# Shaping a minibinder for ribosome-binding factor A

Target, ribosome-binding factor A from the Parcubacteria group: MSHHQEKLESLIMQLTAEFLERKSPPSQLVTVISCNLSSDSQTVNIGLSIFPESAGAQTLIEIQKLARRLRFELGEKIRSKKIPAVHFTLQTHPLIEEINEKR

Starting design, a helical minibinder of 94 residues: DIEEVVDFFAKILEAFEEEDEEMFVEVLKEKLETVKEIAEELNIEDEEYEKKLKIVENFLKNEGKKPSDKAYKKGLRAIIVILLIIFKEMKKQQ

Structure prediction before any mutation:
């Protein structure tokens, strides 16, 4: 992975976190835990951890409705001709996985 | 120590689930310095780690006053990201 692409992923991750802080419901905690930009920069997969987990699926549905708005805001900040299409996925926080693997 | 990081994360989530800001502050006071020592041993030079650490430390400096819900949530998100960065680096080096 190139140094340039790593910097772009980091910027997208930061901007996404700031965007979701403004948009998430106050009763929920949404954390960006991964950001994977495709090699052709046409898509970005953003992994979210959502607490409480029982609300995760519904909250993801609502957040996905914001993907075009996020992409627009990324286009205002990113100096690139390719602004990736945004896809959100629900992911388990790695430390939750570690807790569940302990007995 | 990976078990120290896991224990810290579990207590942070418990504080969030109980909506217990005082428990959150006490957990931070108890464990934050240990987590900073772990990050130093790992030689973490991550800009996001540094930004989030400042948020948490500023939150603790204002703990004598009841924090706003916004400040509390910001501190929670910050420590969750800190622990993610540390855990990922621990796995990478091990």
């Amino acid at each position: 992975m190139s140094h340039h692409q790593e910097k772009l992923e980091s910027l997208i991750m930061q901007l996404t976190a700031e965007f979701l802080e403004r948009k998430s419901p106050p009763s929920q905690l949404v954390t960006v835990i991964s950001c994977n930009l495709s090699s052709d920069s046409q898509t970005v997969n953003i992994g979210l951890s959502i607490f409480p987990e029982s609300a995760g699926a519904q909250t993801l549905i609502e957040i996905q409705k914001l993907a075009r708005r996020l992409r627009f805001e990324l286009g205002e900040k990113i100096r690139s001709k390719k602004i990736p299409a945004v896809h959100f996925t629900l992911q388990t926080h790695p430390l939750i996985e570690e807790i569940n693997e302990k007995r | 120590d990976i078990e120290e990081v896991v224990d810290f994360f579990a207590k942070i989530l418990e504080a969030f689930e109980e909506e217990d800001e005082e428990m959150f502050v006490e957990v931070l006071k108890e464990k934050l310095e240990t987590v900073k020592e772990i990050a130093e041993e790992l030689n973490i030079e991550d800009e996001e780690y540094e930004k989030k650490l400042k948020i948490v430390e500023n939150f603790l400096k204002n703990e004598g006053k009841k924090p706003s819900d916004k400040a509390y949530k910001k501190g929670l998100r910050a420590i969750i990201v800190i622990l993610l960065i540390i855990f990922k680096e621990m796995k990478k080096q091990q």

The binder starts with its first and fourth helices against the target's strand residues L29, T31, I33 and F51, and against a stretch that runs from H93 into a helix bearing L95, I96, E98, I99 and K102. Target E21 and P26 lie at the edge. Bare names like these always belong to the target, while numbered positions belong to the binder.

Nothing here was tested in a laboratory: all structures and binding outcomes are a model's predictions. Each variant is compared with the working design, the best so far, and its substitutions carry forward only if it takes over that role.

## Variant 1

Q: Position 3 forms a salt bridge with K102, and position 83 grazes L95. What follows from E to I at position 3 and L to R at position 83?

A: The variant is far less likely to bind, by the model, which cannot place it with confidence. A bulky, charged residue beside nonpolar L95 may be costly, though the substitutions cannot be separated.

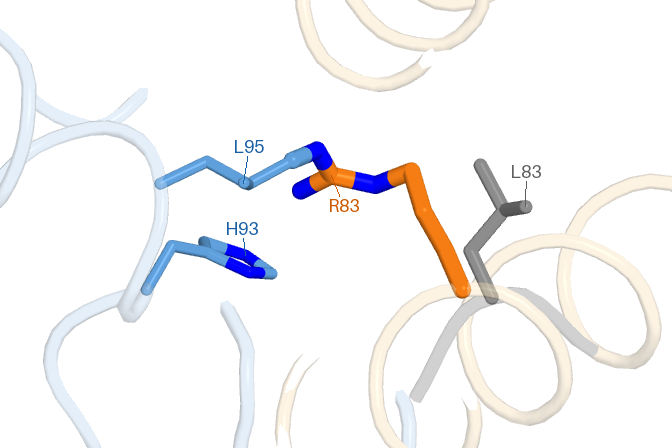
L to R at position 83 near target H93 and L95, with the old side chain gray, the new one orange and the target blue. Only one of the repeated predictions is pictured each time, with dashes for its possible hydrogen bonds; a bond that most other predictions lack is treated as absent in the text.

## Variant 2

Q: Position 51 brushes Q14, and position 77 packs against E21 and L29. How does K to R at position 51 fare with R to K at position 77?

A: Predicted binding is about the same. The arginine hydrogen-bonds to Q14, and the lysine keeps only L29. Both substitutions preserve charge, which may explain the tolerance.

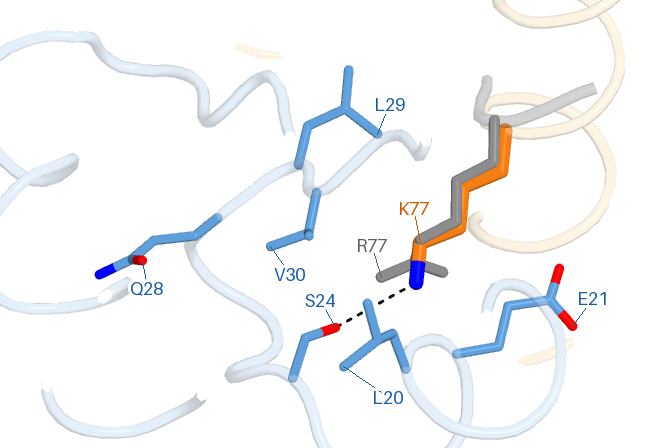
R to K at position 77, with target E21, S24 and L29.

## Variant 3

Q: Position 13 rests on F51 and I96, and position 76 on L29. What about L to P at position 13 and L to S at position 76?

A: The pair is predicted to impair binding severely, and no reliable arrangement emerges. Both remove nonpolar surface, and proline probably disrupts the first helix too.

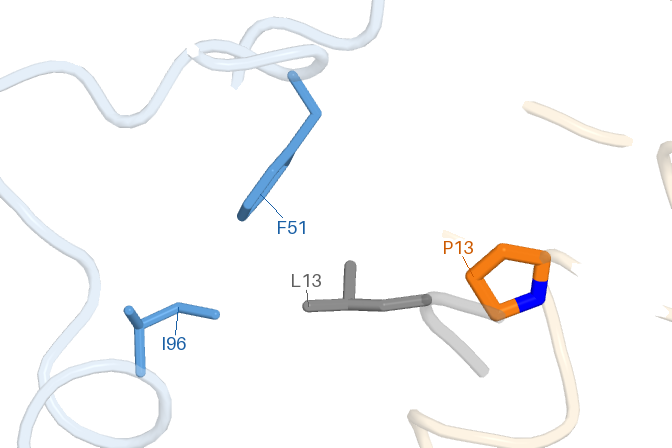
L to P at position 13, overlaid on the working design's pose, with target F51 and I96.

## Variant 4

Q: Position 48, in the third helix, has no lasting target contact. What does E to L at position 48 do?

A: It is predicted to improve binding and enters the working design. The leucine packs against M13, although position 13 loses I96. A nonpolar side chain presumably suits the methionine better than a charged one.

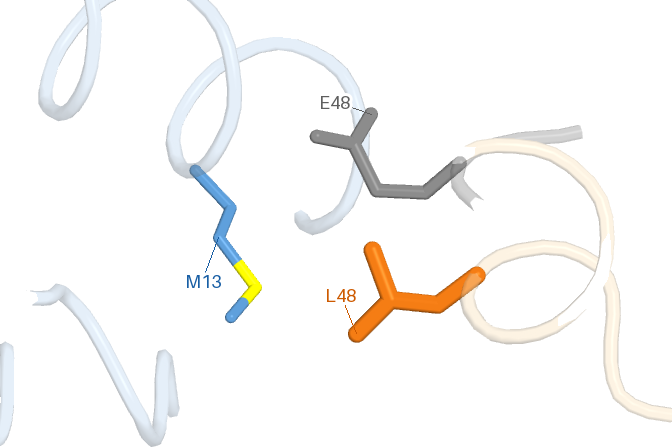
E to L at position 48, with target M13.

## Variant 5

Q: Position 77 touches L29 and T31 and forms a salt bridge with E21, while position 83 skims L95. How do R to Y at position 77 and L to Y at position 83 perform?

A: This is a poorer predicted binder. The tyrosine at position 77 hydrogen-bonds to S24 and the V30 backbone but gives up the salt bridge; the other packs on L95. Position 9 loses I96 and I99, so the rings may push the first helix away.

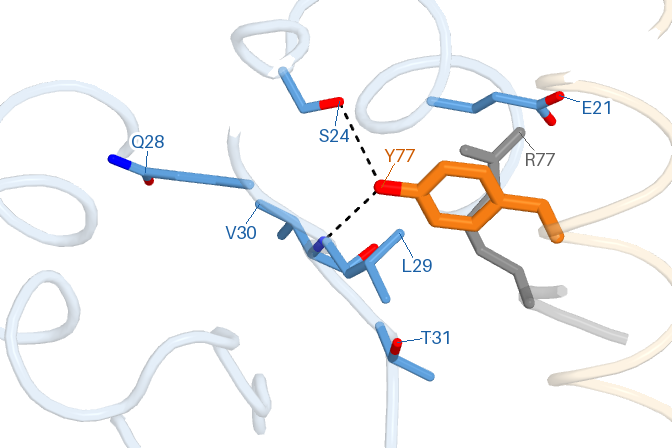
R to Y at position 77, with target E21, S24, L29 and V30.

## Variant 6

Q: Position 80 packs against L29, T31 and F51, and its backbone hydrogen-bonds to H93. Position 83 barely reaches L95. What comes of I to S at position 80 and L to A at position 83?

A: The variant is more likely to bind, by the model, and becomes the working design. The serine adds hydrogen bonds to T31 and H93, the alanine grazes H93 and L95, and position 13 regains I96. Smaller side chains may let the helix settle closer, with a hydroxyl suiting these polar neighbours, but neither substitution is tested alone.

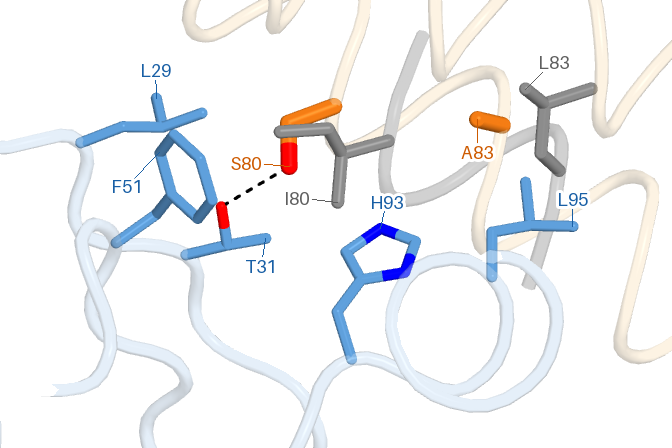
I to S at position 80 and L to A at position 83, with target T31, H93 and L95.

## Variant 7

Q: Position 51 now forms a salt bridge with E18. What is the effect of K to I at position 51?

A: The model sees essentially no change in binding. The isoleucine makes no steady contact, suggesting that this bridge contributes little.

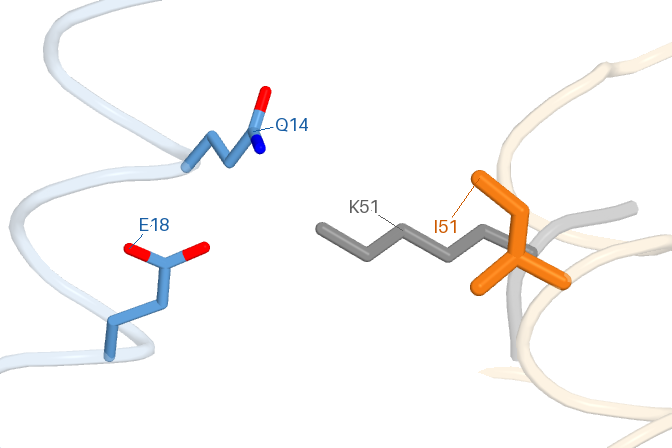
K to I at position 51, with target Q14 and E18.

## Variant 8

Q: Position 9 packs on H93, L95 and I96, position 80 hydrogen-bonds to T31 and H93, and position 87 covers P94, L95 and E98. What happens with F to Y at position 9, S to K at position 80 and F to Y at position 87?

A: The result is a much poorer predicted binder. Position 9 loses I96, position 87 hydrogen-bonds to E98, and the lysine hydrogen-bonds to T31, S49 and the L29 backbone. Those bonds may not repay burying a long, charged side chain.

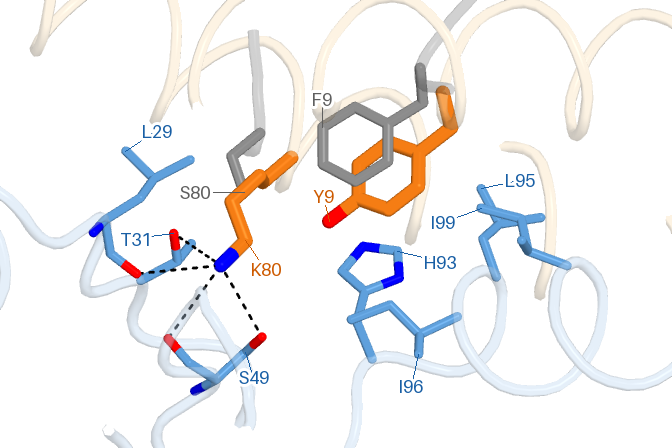
S to K at position 80 and F to Y at position 9, with target T31, S49, H93 and L95.

## Variant 9

Q: Position 6 touches E98, I99 and K102, position 10 touches I99, position 73 hydrogen-bonds to the P26 and Q28 backbone, and position 76 meets L29. What about V to A at position 6, A to G at position 10, K to E at position 73 and L to M at position 76?

A: Together they are predicted to impair binding. The methionine keeps L29, but positions 6 and 10 only graze the target, and the glutamate rests on P26 without hydrogen bonds. Thinner packing and the lost bonds could both contribute.

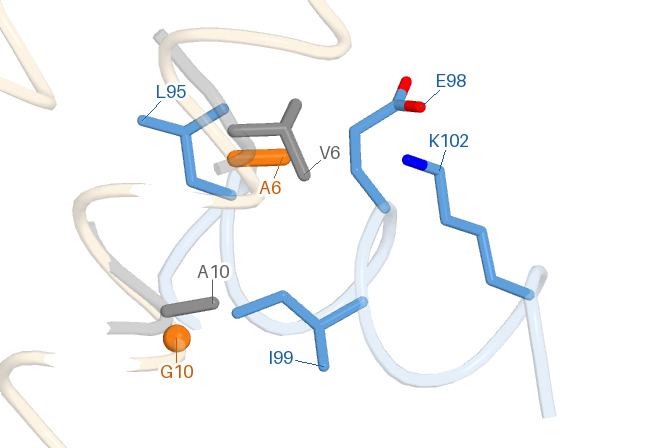
V to A at position 6 and A to G at position 10, with target E98 and I99.

## Variant 10

Q: Positions 41 and 43 make no steady target contact. How does the design respond to E to K at position 41 and N to K at position 43?

A: Predicted binding holds level, although position 3 loses its bridge to K102. Both lysines stay clear of the target, which probably explains it.

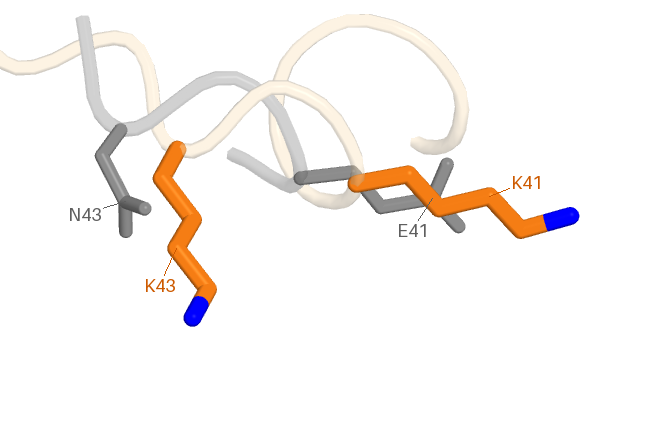
E to K at position 41 and N to K at position 43, with no target residue close enough to draw.

## Variant 11

Q: Positions 1 and 14 have no lasting contacts, position 73 bonds to the P26 and Q28 backbone, and position 87 covers P94, L95 and E98. What follows from D to M at position 1, E to K at position 14, K to R at position 73 and F to Y at position 87?

A: This is a better predicted binder, and all four join the working design. The arginine bonds to and packs on P26, the tyrosine keeps the same neighbours, and positions 1 and 14 remain free. The contacts do not clearly explain the gain.

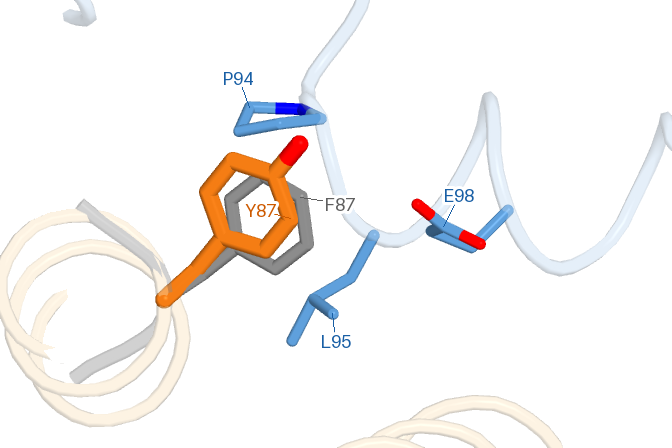
F to Y at position 87, with target P94, L95 and E98.

## Variant 12

Q: Position 17 packs on F51, position 80 hydrogen-bonds to T31 and H93, and position 84 meets I33 and P94. How do E to R at position 17, S to P at position 80 and L to V at position 84 fare?

A: By the model, this variant is less likely to bind. The valine keeps its neighbours and adds H93, but the arginine barely reaches F51. Proline removes the serine's side-chain hydrogen bonds and may strain the helix.

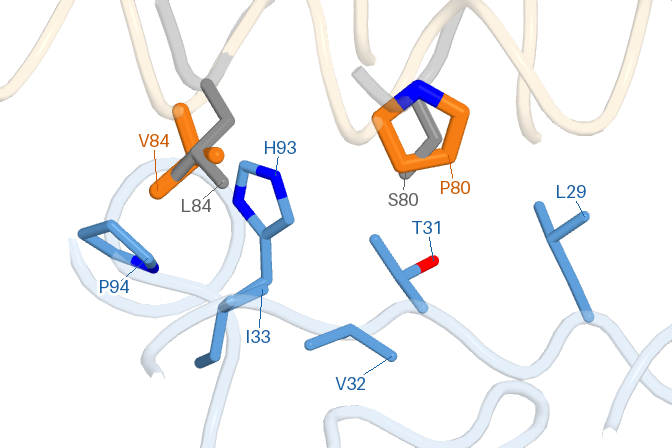
S to P at position 80 and L to V at position 84, with target T31, I33, H93 and P94.

## Variant 13

Q: Position 5 touches L95, position 13 touches F51 and I96, position 51 is currently free, and position 77 meets L29 and bridges to E21. What comes of V to T at position 5, L to R at position 13, K to R at position 51 and R to K at position 77?

A: They are predicted to impair binding greatly. Positions 5 and 13 keep their neighbours, position 51 stays free, and position 77 loses E21. The last two substitutions were neutral together earlier, so suspicion falls on the polar replacements, especially the charge against F51 and I96.

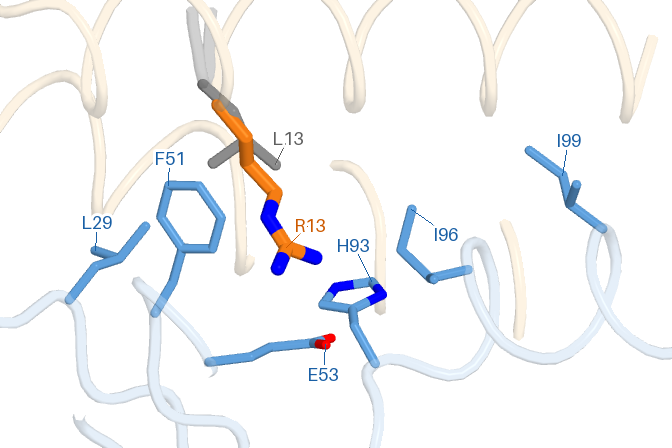
L to R at position 13, with target F51 and I96.

## Variant 14

Q: Position 6 packs on E98 and I99, position 9 on H93, L95 and I96, and position 17 on F51. What about V to L at position 6, F to Y at position 9 and E to Q at position 17?

A: The model rates this a poorer binder. Positions 9 and 17 keep their contacts, while the leucine trades I99 for L95 and K102. It may fit less snugly than valine.

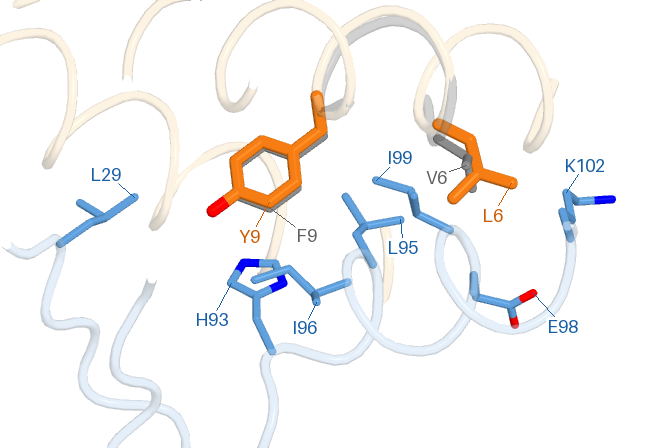
F to Y at position 9 and V to L at position 6, with target L95, E98, I99 and K102.

## Variant 15

Q: With valine lying against E98 and I99, what does V to W at position 6 do alone?

A: It is predicted to impair binding, even though tryptophan keeps those contacts and adds K102. Alanine and leucine also appeared here in poorer variants, suggesting that valine's size suits the space.

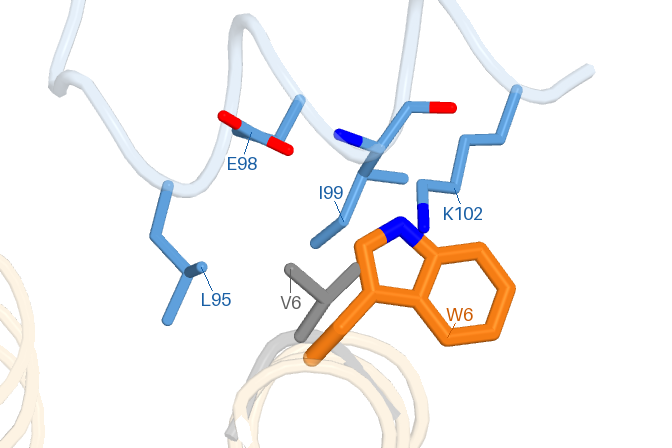
V to W at position 6, with target E98, I99 and K102.

## Variant 16

Q: Position 9 touches H93, L95 and I96, position 76 touches L29, and positions 41 and 51 are free. What happens with F to Y at position 9, E to K at position 41, K to I at position 51 and L to A at position 76?

A: Predicted binding scarcely moves. The tyrosine loses I96, the alanine only grazes L29, and the others stay free. Tyrosine at position 9 thus seems tolerable, pointing to its companion substitutions in variants 8 and 14.

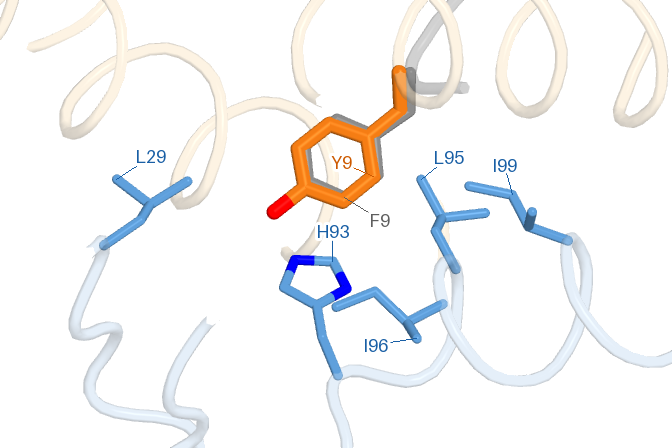
F to Y at position 9, with target H93, L95 and I96.

## Variant 17

Q: Position 9 packs on H93, L95 and I96, position 16 spans S27, Q28, L29 and F51, and positions 51 and 74 are free. How do F to W at position 9, F to S at position 16, K to T at position 51 and K to Q at position 74 perform?

A: Binding is far less likely, by the model. The tryptophan trades I96 for L29, the serine merely brushes F51, and positions 51 and 74 remain free. Losing the broad aromatic contact at position 16 is a plausible cause, though the larger ring at position 9 may contribute.

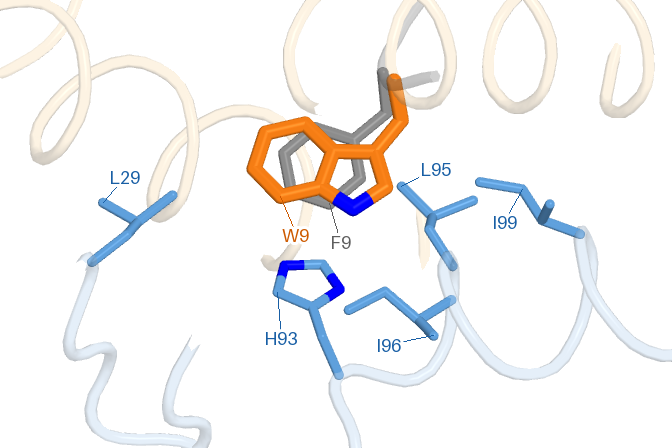
F to W at position 9, with target L29, H93, L95 and I96.

## Variant 18

Q: Position 73 packs on P26 and bonds to its backbone, while positions 52 and 74 have no steady contact. What follows from K to N at position 52, R to K at position 73 and K to R at position 74?

A: The set is predicted to improve binding and is kept. The asparagine hydrogen-bonds to Q14, the restored lysine bonds to S24 and the E21 backbone, and the arginine packs on E21. Position 47 gains a salt bridge with K7 and position 48 packs on S10 and M13, though position 77 loses some packing. Broader contact along this target helix may explain the gain.

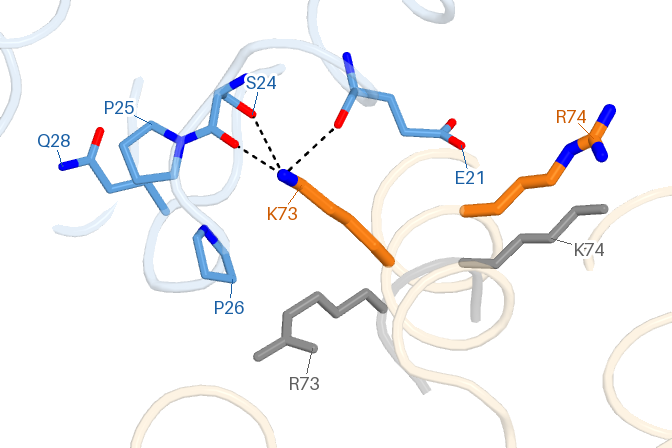
R to K at position 73 and K to R at position 74, with target E21, S24 and P26.

## The final design

Variant 18 is the best overall, a far better predicted binder than the start, with a confidently modelled interface.

Final sequence: MIEEVVDFFAKILKAFEEEDEEMFVEVLKEKLETVKEIAEELNIEDELYEKNLKIVENFLKNEGKKPSDKAYKRGLRAISVIALIIYKEMKKQQ

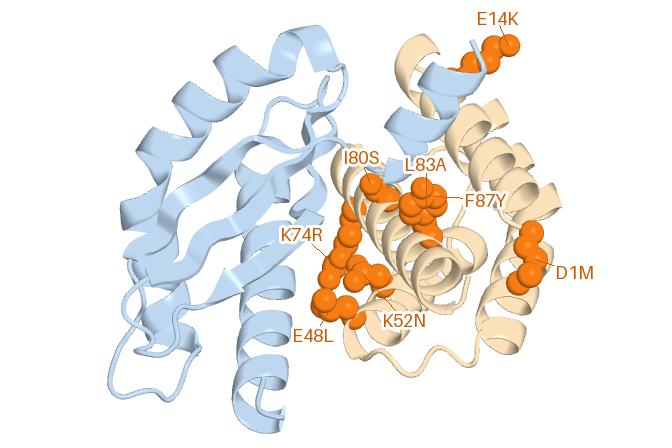
The final complex, with the target pale blue, the binder pale orange and side chains that differ from the start as orange spheres.

## What this target wants

The predictions favor a nonpolar face on the binder's first helix: valine at position 6 against E98, an aromatic ring at position 9 against H93 and L95, leucine at position 13 against F51 and I96, and phenylalanine at position 16 over L29 and F51. On the fourth helix they favor serine at position 80, bonding to T31 and H93, paired with alanine at position 83. Leucine at position 84 and an aromatic ring at position 87 cover I33, P94 and L95.

At the edge, the model favors leucine at position 48 against M13, a gain shown by a single substitution. Asparagine at position 52 near Q14 and basic residues at positions 73, 74 and 77 near E21 are supported only in combination. Positions 41, 43 and 51 appear forgiving.

The predictions argue against tryptophan at position 6 and, from combined substitutions, against proline or positive charge at positions 13 and 80, large side chains at position 83 and a small one at position 16.